# Swap by Swap: Working Out a Binder for a DUF3997 Protein

The target is a DUF3997 domain-containing protein from Halalkalibacter akibai.

Target sequence: MNKYLFGCFCLLITFFSLGCSNALFGPGTTEFKISIDEYFFIANTSKDNIVLFHRDEYKINREFVPRKIVRANWNEDYIILERENANQKELKYWIVDKKGISIVGANLDLDRYNELKDKLKIEVDLIKISKLRNVMS

Starting binder: QEDYRFLYFDPEDPELQELMYKLARAYQAEYDKMIDNDDDFDADEYYRFTYEIYQEYRKLLAQ

Every structure and every binding effect here is computed, not measured, and any of them could be mistaken.

## 1. I35D + D38N + Y54E

Problem: In the starting binder, the first working design, I35 on helix 1 packs on the target's P66 and R67. D38, in the loop after that helix, packs along N85 to Q88 and hydrogen-bonds to the backbone there. Y54 on helix 2 hydrogen-bonds to D56 and packs on I60 and R62. The mutant swaps isoleucine for aspartate, aspartate for asparagine and tyrosine for glutamate. Is I35D + D38N + Y54E bad news for binding?

Solution: Yes, predicted binding suffers badly, and the working design stays as it is. The model finds no trustworthy placement for this mutant, so its new contacts can't be read. One possible reason is that Y54E sets a negative charge near the target's own negative D56.

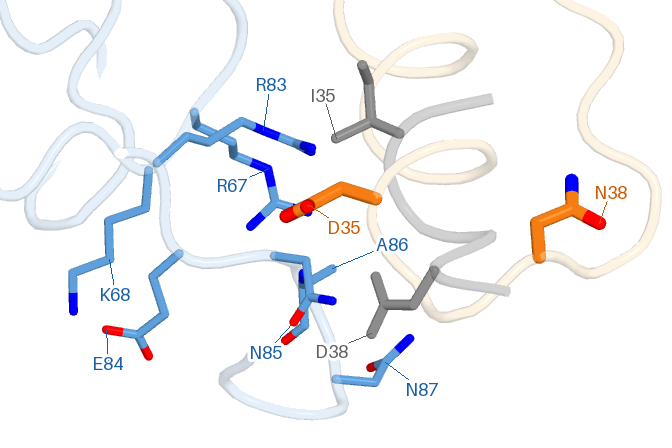
Close-up of I35D and D38N laid onto the earlier design's pose, near target residues R67, R83, N85 and N87; old side chains are gray, new ones orange and the target's residues blue. In every panel, a dashed line is a polar contact in that particular model; the discussion ignores those that don't recur across predictions.

## 2. Y8V + T50S + Y54W

Problem: Y8, on the binder's strand, packs on target residues T30, F41, A43, F53 and N61. On helix 2, T50 hydrogen-bonds to R62 and to the backbone of E63, while Y54 holds D56, I60 and R62. How would you describe the impact of Y8V + T50S + Y54W on binding?

Solution: Strongly negative, most likely; the working design is unchanged. Again the predicted complex is too uncertain to show what the new residues touch. Tryptophan lacks tyrosine's hydroxyl, so losing the hydrogen bond to D56 may contribute, but three swaps arrive together.

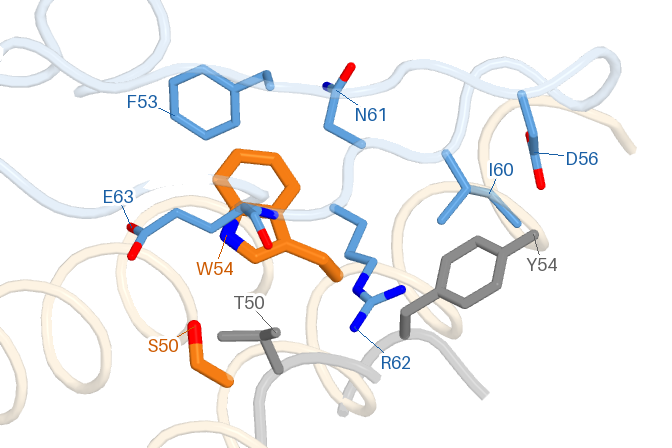
Close-up of T50S and Y54W laid onto the earlier design's pose, near target residues D56, I60, R62 and E63.

## 3. D38H + Y57F + L61I

Problem: D38 is the loop residue that packs on N85 to Q88 and bonds to the backbone of A86, N87 and Q88. Y57 and L61, near the end of helix 2, both pack on the target's I60. Would you say the D38H + Y57F + L61I mutant is a gain or a loss for binding?

Solution: Seemingly a loss, and a large one by prediction, so the working design stands. F57 still packs on I60, and I61 covers both Y58 and I60. H38, though, only grazes N85. The binder also shifts, and R5 gives up its backbone hydrogen bonds to T45 and N49. Histidine's bulkier ring may fit this loop contact poorly.

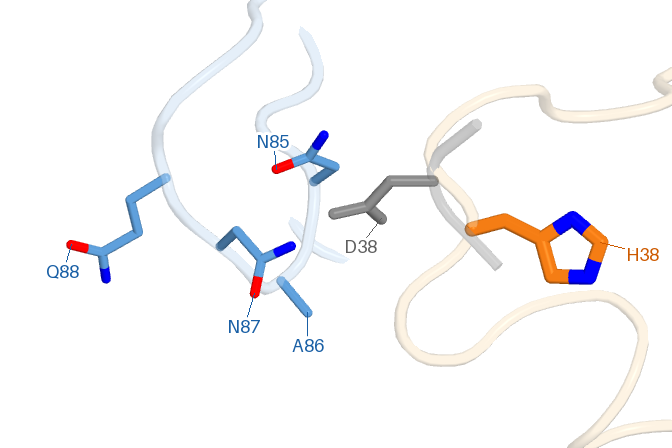
Close-up of D38H beside target residues N85, A86, N87 and Q88.

## 4. Y31M + R58W

Problem: Y31 on helix 1 packs on the target's E63 and hydrogen-bonds to it. R58 on helix 2 lies over Y58 and I60 of the target. Does the Y31M + R58W mutant outperform the working design at binding?

Solution: No, it is predicted to underperform by a wide margin, and neither swap is kept. No dependable pose emerges, so the fate of these contacts is unknown. Methionine's side chain can't replace tyrosine's hydrogen bond to E63, which may be part of the cost.

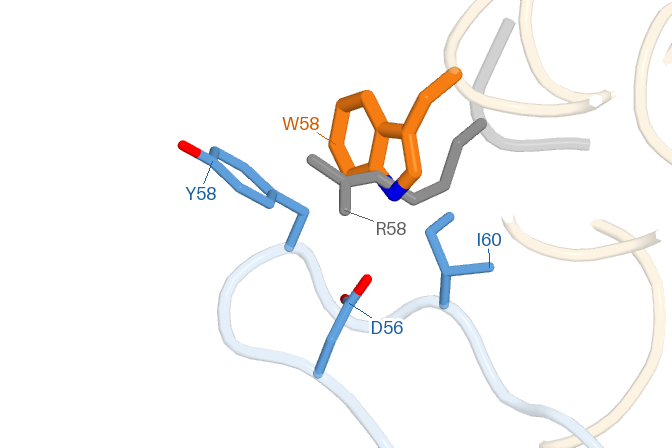
Close-up of R58W beside target residues D56, Y58 and I60.

## 5. Y8R + D10G + R58Q

Problem: Y8 packs on a patch that includes the target's F41 and F53. D10, in the loop just after the strand, forms a salt bridge with R55. R58 packs on Y58 and I60. Statement: Y8R + D10G + R58Q would impair recognition of the target. True?

Solution: True, recognition is predicted to be heavily impaired, and the working design carries on without these swaps. The model can't settle on a pose. Glycine has no charge to offer R55, so the lost salt bridge is a reasonable suspect, though not the only one.

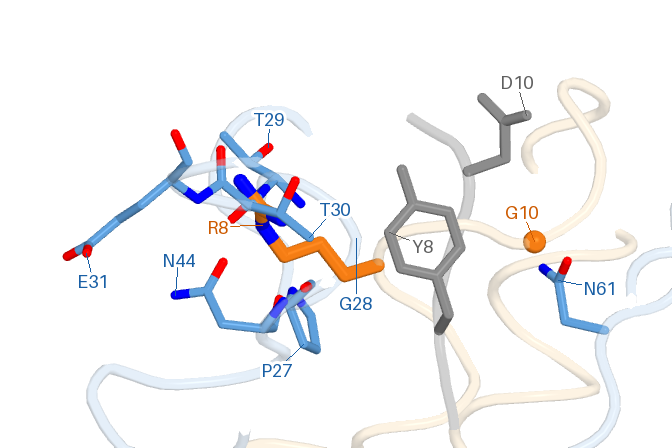
Close-up of Y8R and D10G laid onto the earlier design's pose, near target residues T30, E31, N44 and N61.

## 6. L7V + I35E + Y51D

Problem: L7, on the strand, makes only slight contact with the target's T45, F53 and E63. I35 packs on P66 and R67, and Y51 on helix 2 packs on R62. Does L7V + I35E + Y51D make this a weaker binder of the target?

Solution: Yes, much weaker by prediction; the working design keeps all three original residues. The mutant's contacts can't be read with any confidence. I35E replaces a greasy side chain with a charged one where it meets P66, a plausible weakness, yet the trial can't separate it from Y51D.

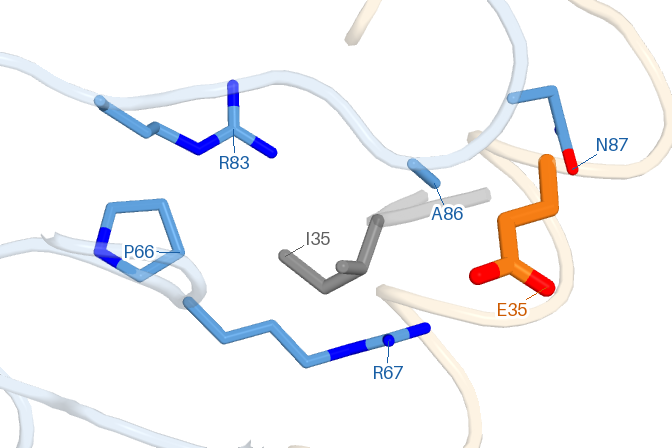
Close-up of I35E laid onto the earlier design's pose, near target residues P66, R67, R83 and N87.

## 7. L7V + Y57A + A62L

Problem: L7 touches the target lightly at T45, F53 and E63. Y57 packs on I60. A62, almost at the end of helix 2, has no steady target contact. Is L7V + Y57A + A62L bad news for binding?

Solution: No, good news: predicted binding rises, and all three swaps join the working design. V7 keeps a light touch on T45 and F53, and A57 merely brushes I60. L62 now packs on the target's Y58. Elsewhere, the binder's L16 reaches K59 and I60, and its R58 forms a salt bridge with D56. The larger, nonpolar L62 may help by covering Y58, but the trio can't be split.

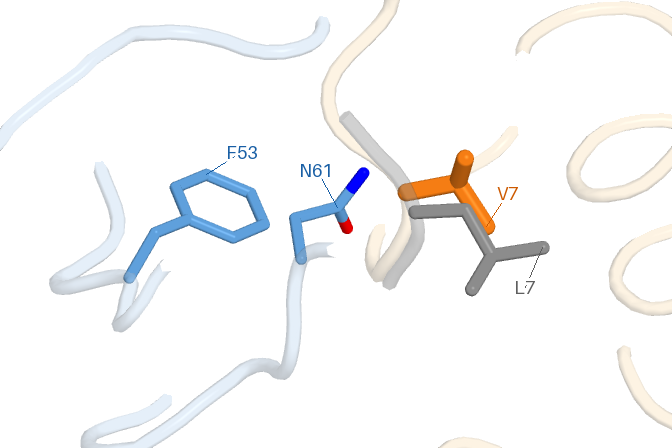
Close-up of L7V beside target residues F53 and N61.

## 8. Y8L + D39T + L62N

Problem: Y8 packs on T30, F41, A43, F53 and N61, and its backbone bonds to N61. D39, in the loop between the helices, hydrogen-bonds to Q88. The recently added L62 packs on Y58. How would you describe the impact of Y8L + D39T + L62N on binding?

Solution: Negligible, most likely; the working design isn't replaced. L8 still packs on F41, F53 and N61, while T39 and N62 hold nothing steadily. The pose shifts, costing D3 its hydrogen bond to S46, but Y47 gains packing on F64 and A57 on I60. Leucine is nonpolar too, which may be why it keeps part of Y8's patch.

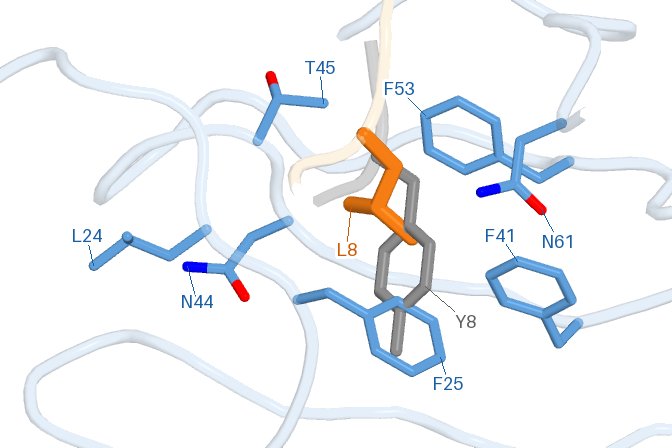
Close-up of Y8L beside target residues F41, T45, F53 and N61.

## 9. D10Y + Y21L + R58Y

Problem: D10 forms its salt bridge with R55. Y21 on helix 1 packs on the target's P27. R58 now pairs with D56 as well as packing on Y58 and I60. Would you say the D10Y + Y21L + R58Y mutant is a gain or a loss for binding?

Solution: Seemingly a loss, with a large predicted drop, so the working design remains. The computed pose is too unsure to give new contacts. Both D10Y and R58Y remove a charge that faces an opposite one on the target, and that may explain much of the damage.

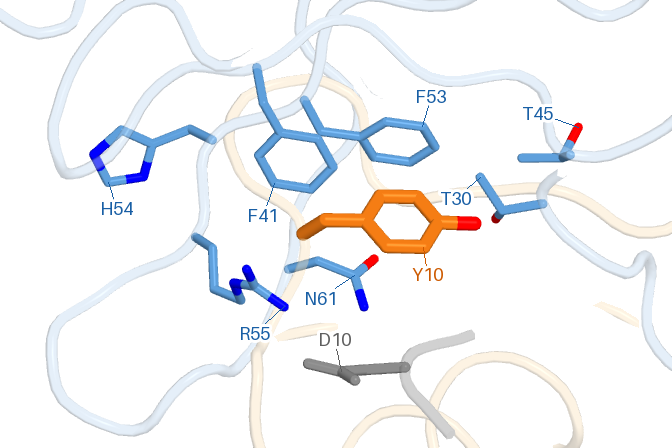
Close-up of D10Y laid onto the earlier design's pose, near target residues F53, H54, R55 and N61.

## 10. P11G + D38P

Problem: P11 sits in the loop after the strand and makes no steady target contact. D38 packs on N85 to Q88 and hydrogen-bonds to the backbone of A86, N87 and Q88. Does the P11G + D38P mutant outperform the working design at binding?

Solution: Yes, it is predicted to outperform, and both swaps are carried forward. G11 just grazes K59. P38 keeps packing on N87 but gives up the aspartate's hydrogen bonds. The pose shifts: D3 and R5 lose contacts with S46 and N49, while Y4 gains packing on T45, N49 and F53. That new aromatic contact may repay the losses, though the contacts don't prove it.

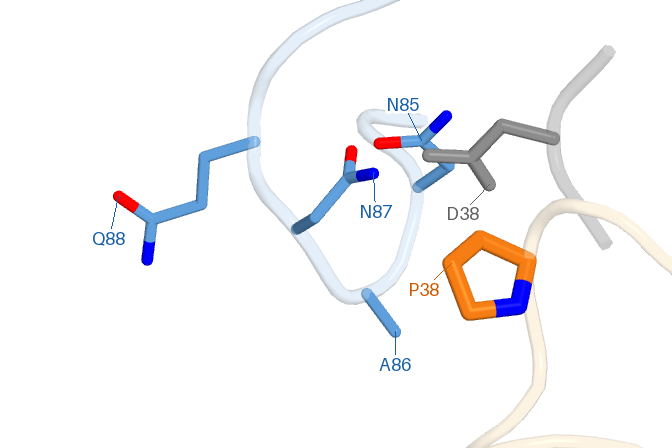
Close-up of D38P beside target residues N85, A86, N87 and Q88.

## 11. R5P + F9Y + T50V

Problem: R5, in the opening loop, hydrogen-bonds to the backbone of the target's L24 and packs on F25. F9 on the strand packs on K59. T50 on helix 2 now barely meets E63. Statement: R5P + F9Y + T50V would impair recognition of the target. True?

Solution: Not true; recognition is predicted to improve, and the working design takes on all three. P5 still packs on F25, without the hydrogen bond, and Y9 still packs on K59. V50 packs on both R62 and E63. Y4 moves, leaving N49, F53 and E63 for G26 and P27. Valine's nonpolar side chain may pack better here than threonine's, but the swaps share the credit.

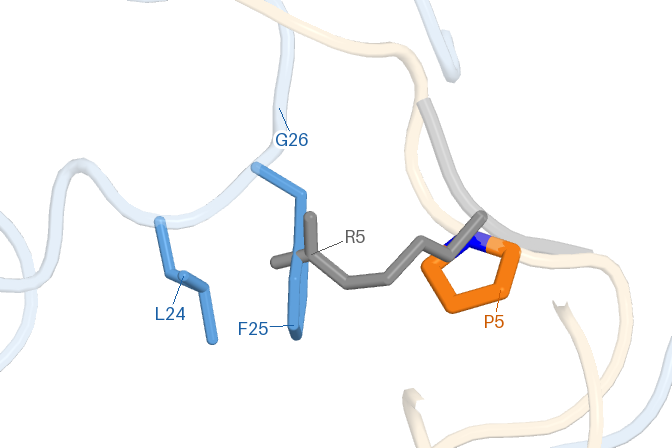
Close-up of R5P beside target residues L24, F25 and G26.

## 12. D10E + I35V

Problem: D10 forms a salt bridge with R55, hydrogen-bonds to N61 and pairs with K59 backbone to backbone. I35 packs on P66 and R67. Does D10E + I35V make this a weaker binder of the target?

Solution: No, predicted binding is about unchanged, and the working design stays put. E10 keeps all of D10's contacts and adds a salt bridge with the target's K33. V35 still packs on P66 and R67. A57, however, loses its packing on I60. Each swap preserves the character of the old residue, acidic or nonpolar, which may be why little changes.

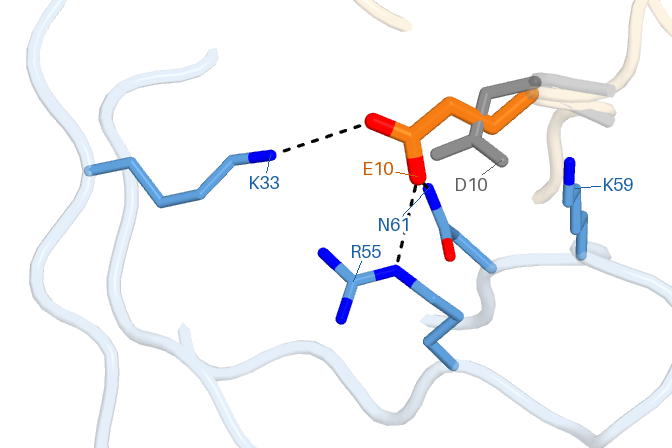
Close-up of D10E beside target residues K33, R55, K59 and N61.

## 13. D10E + Q17A + K33R

Problem: D10 keeps its links to R55, K59 and N61. Q17 on helix 1 packs on the target's F25. The binder's own K33, also on helix 1, touches nothing steadily. Is D10E + Q17A + K33R bad news for binding?

Solution: No, it's neutral news by prediction, and nothing is carried forward. E10 again reaches the target's K33 as well as R55, A17 still packs on F25, and R33 remains free of the target. Y9 loses its packing on K59, and P38 moves from N87 to Q88. The retained acid at position 10 fits a steady result.

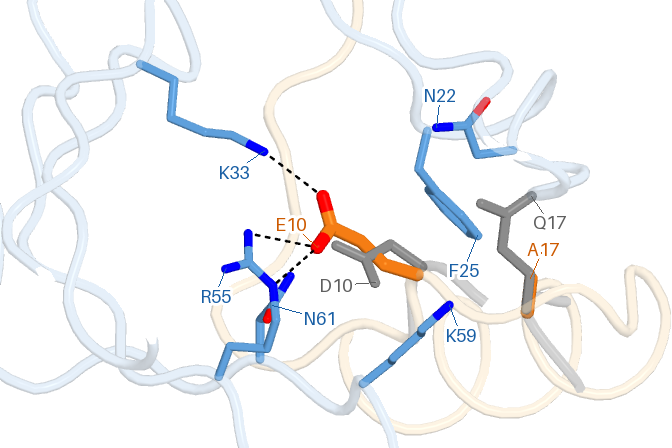
Close-up of D10E and Q17A beside target residues F25, K33, R55 and N61.

## 14. D10E + M20I + N37G

Problem: D10 has the same contacts as before. M20 on helix 1 lightly touches I60, and N37, in the loop after that helix, has no steady contact. How would you describe the impact of D10E + M20I + N37G on binding?

Solution: Negligible, most likely, so the working design is kept. E10 bridges K33 and R55 and also packs on N61. I20 loses its light touch, while G37 makes a backbone hydrogen bond to N87. Y4 drops its packing on G26 and P27. Gains and losses may simply offset each other.

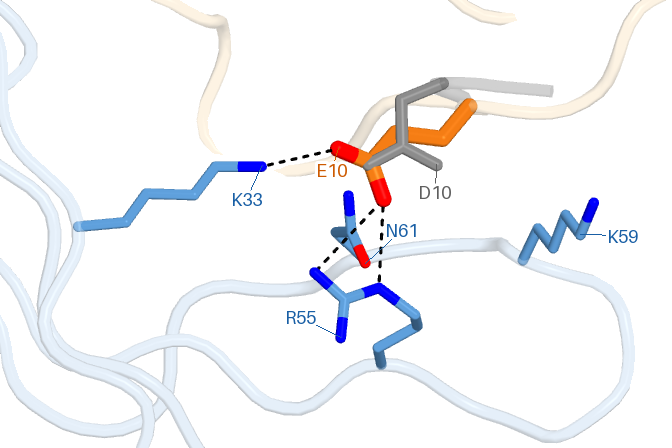
Close-up of D10E beside target residues K33, R55, K59 and N61.

## 15. D10E + E12D + D39Q

Problem: D10 still holds R55, K59 and N61. E12, in the loop after the strand, and D39, in the loop between the helices, have no steady target contacts. Would you say the D10E + E12D + D39Q mutant is a gain or a loss for binding?

Solution: Seemingly neither; the prediction is a wash, and the working design holds. E10 adds its salt bridge with K33, while D12 and Q39 stay clear of the target. The extra bridge brings no visible benefit, and the contacts don't show why.

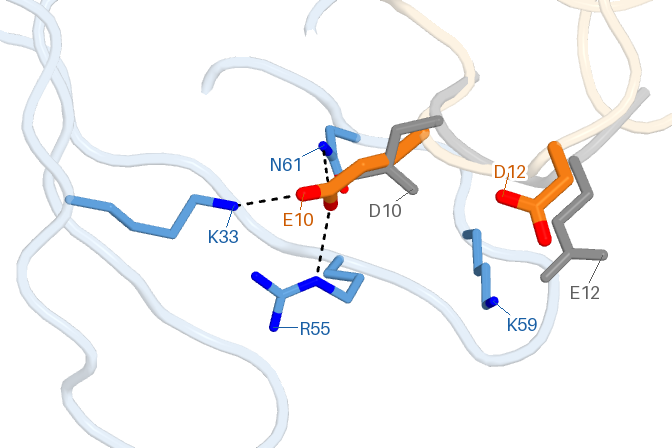
Close-up of D10E and E12D beside target residues K33, R55, K59 and N61.

## 16. E2D + P38Y + Y54R

Problem: E2, near the start of the chain, pairs with G26 backbone to backbone. P38 packs on N85 and N87. Y54 hydrogen-bonds to D56 and packs on D56, I60 and R62. Does the E2D + P38Y + Y54R mutant outperform the working design at binding?

Solution: No, it is predicted to underperform badly, and the working design stays. D2 keeps the pairing with G26, but Y38 only skims Q88. R54 abandons D56 and I60 and sits near R62, whose matching positive charge may repel it. F41 also loses P66, and A43 loses W94.

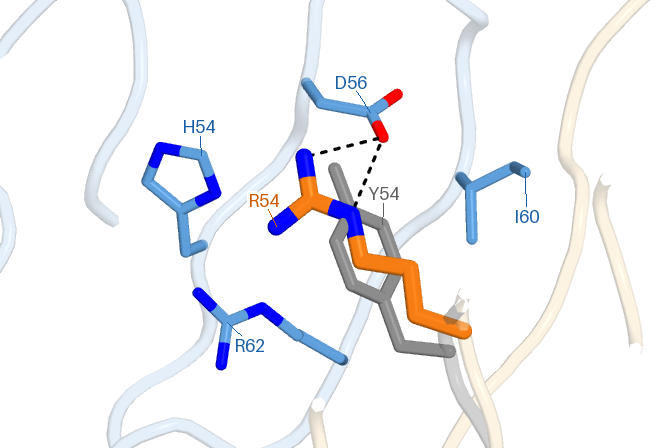
Close-up of Y54R beside target residues H54, D56, I60 and R62.

## The final design

The overall best is the working design from mutant 11. It carries R5P + L7V + F9Y + P11G + D38P + T50V + Y57A + A62L and is predicted to bind far better than the starting binder.

Final binder: QEDYPFVYYDGEDPELQELMYKLARAYQAEYDKMIDNPDDFDADEYYRFVYEIYQEARKLLLQ

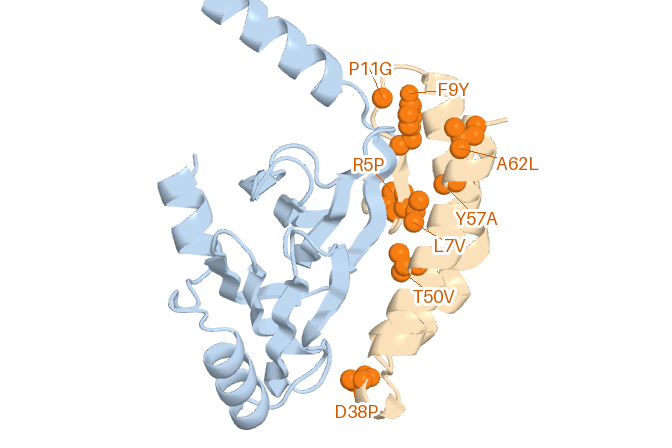
The whole final complex, with the target pale blue, the binder pale orange and the side chains that differ from the start shown as orange spheres.

## What this target wants from a binder

The predictions favor an acid at binder position 10, facing the target's R55. Aspartate and glutamate both serve, while glycine and tyrosine appear only in mutants that fall sharply. Position 58 favors arginine, which pairs with D56; glutamine, tryptophan and tyrosine all sit in poor combinations.

Position 54 favors tyrosine, able to bond to D56 and cover I60. Glutamate, tryptophan and arginine each come with large losses. Y31, bonding to E63, also looks worth keeping, on the evidence of a single mixed trial.

Position 35 wants a nonpolar side chain against P66 and R67: valine is tolerated, while both acids coincide with steep drops. Position 50 seems to suit valine, next to R62 and E63. In the loop, proline at 38 belongs to an improving pair, whereas asparagine, histidine and tyrosine do not fare well there.

Some positions look more forgiving. Position 8 accepts leucine in a neutral mutant, though valine and arginine appear in poor ones. Position 62 shows leucine in a gain and asparagine in a neutral result.

So avoid removing charges that face R55 or D56, and avoid placing acids against P66. Since every mutant combines swaps, treat these as leanings of the predictions, not as proven rules for single residues.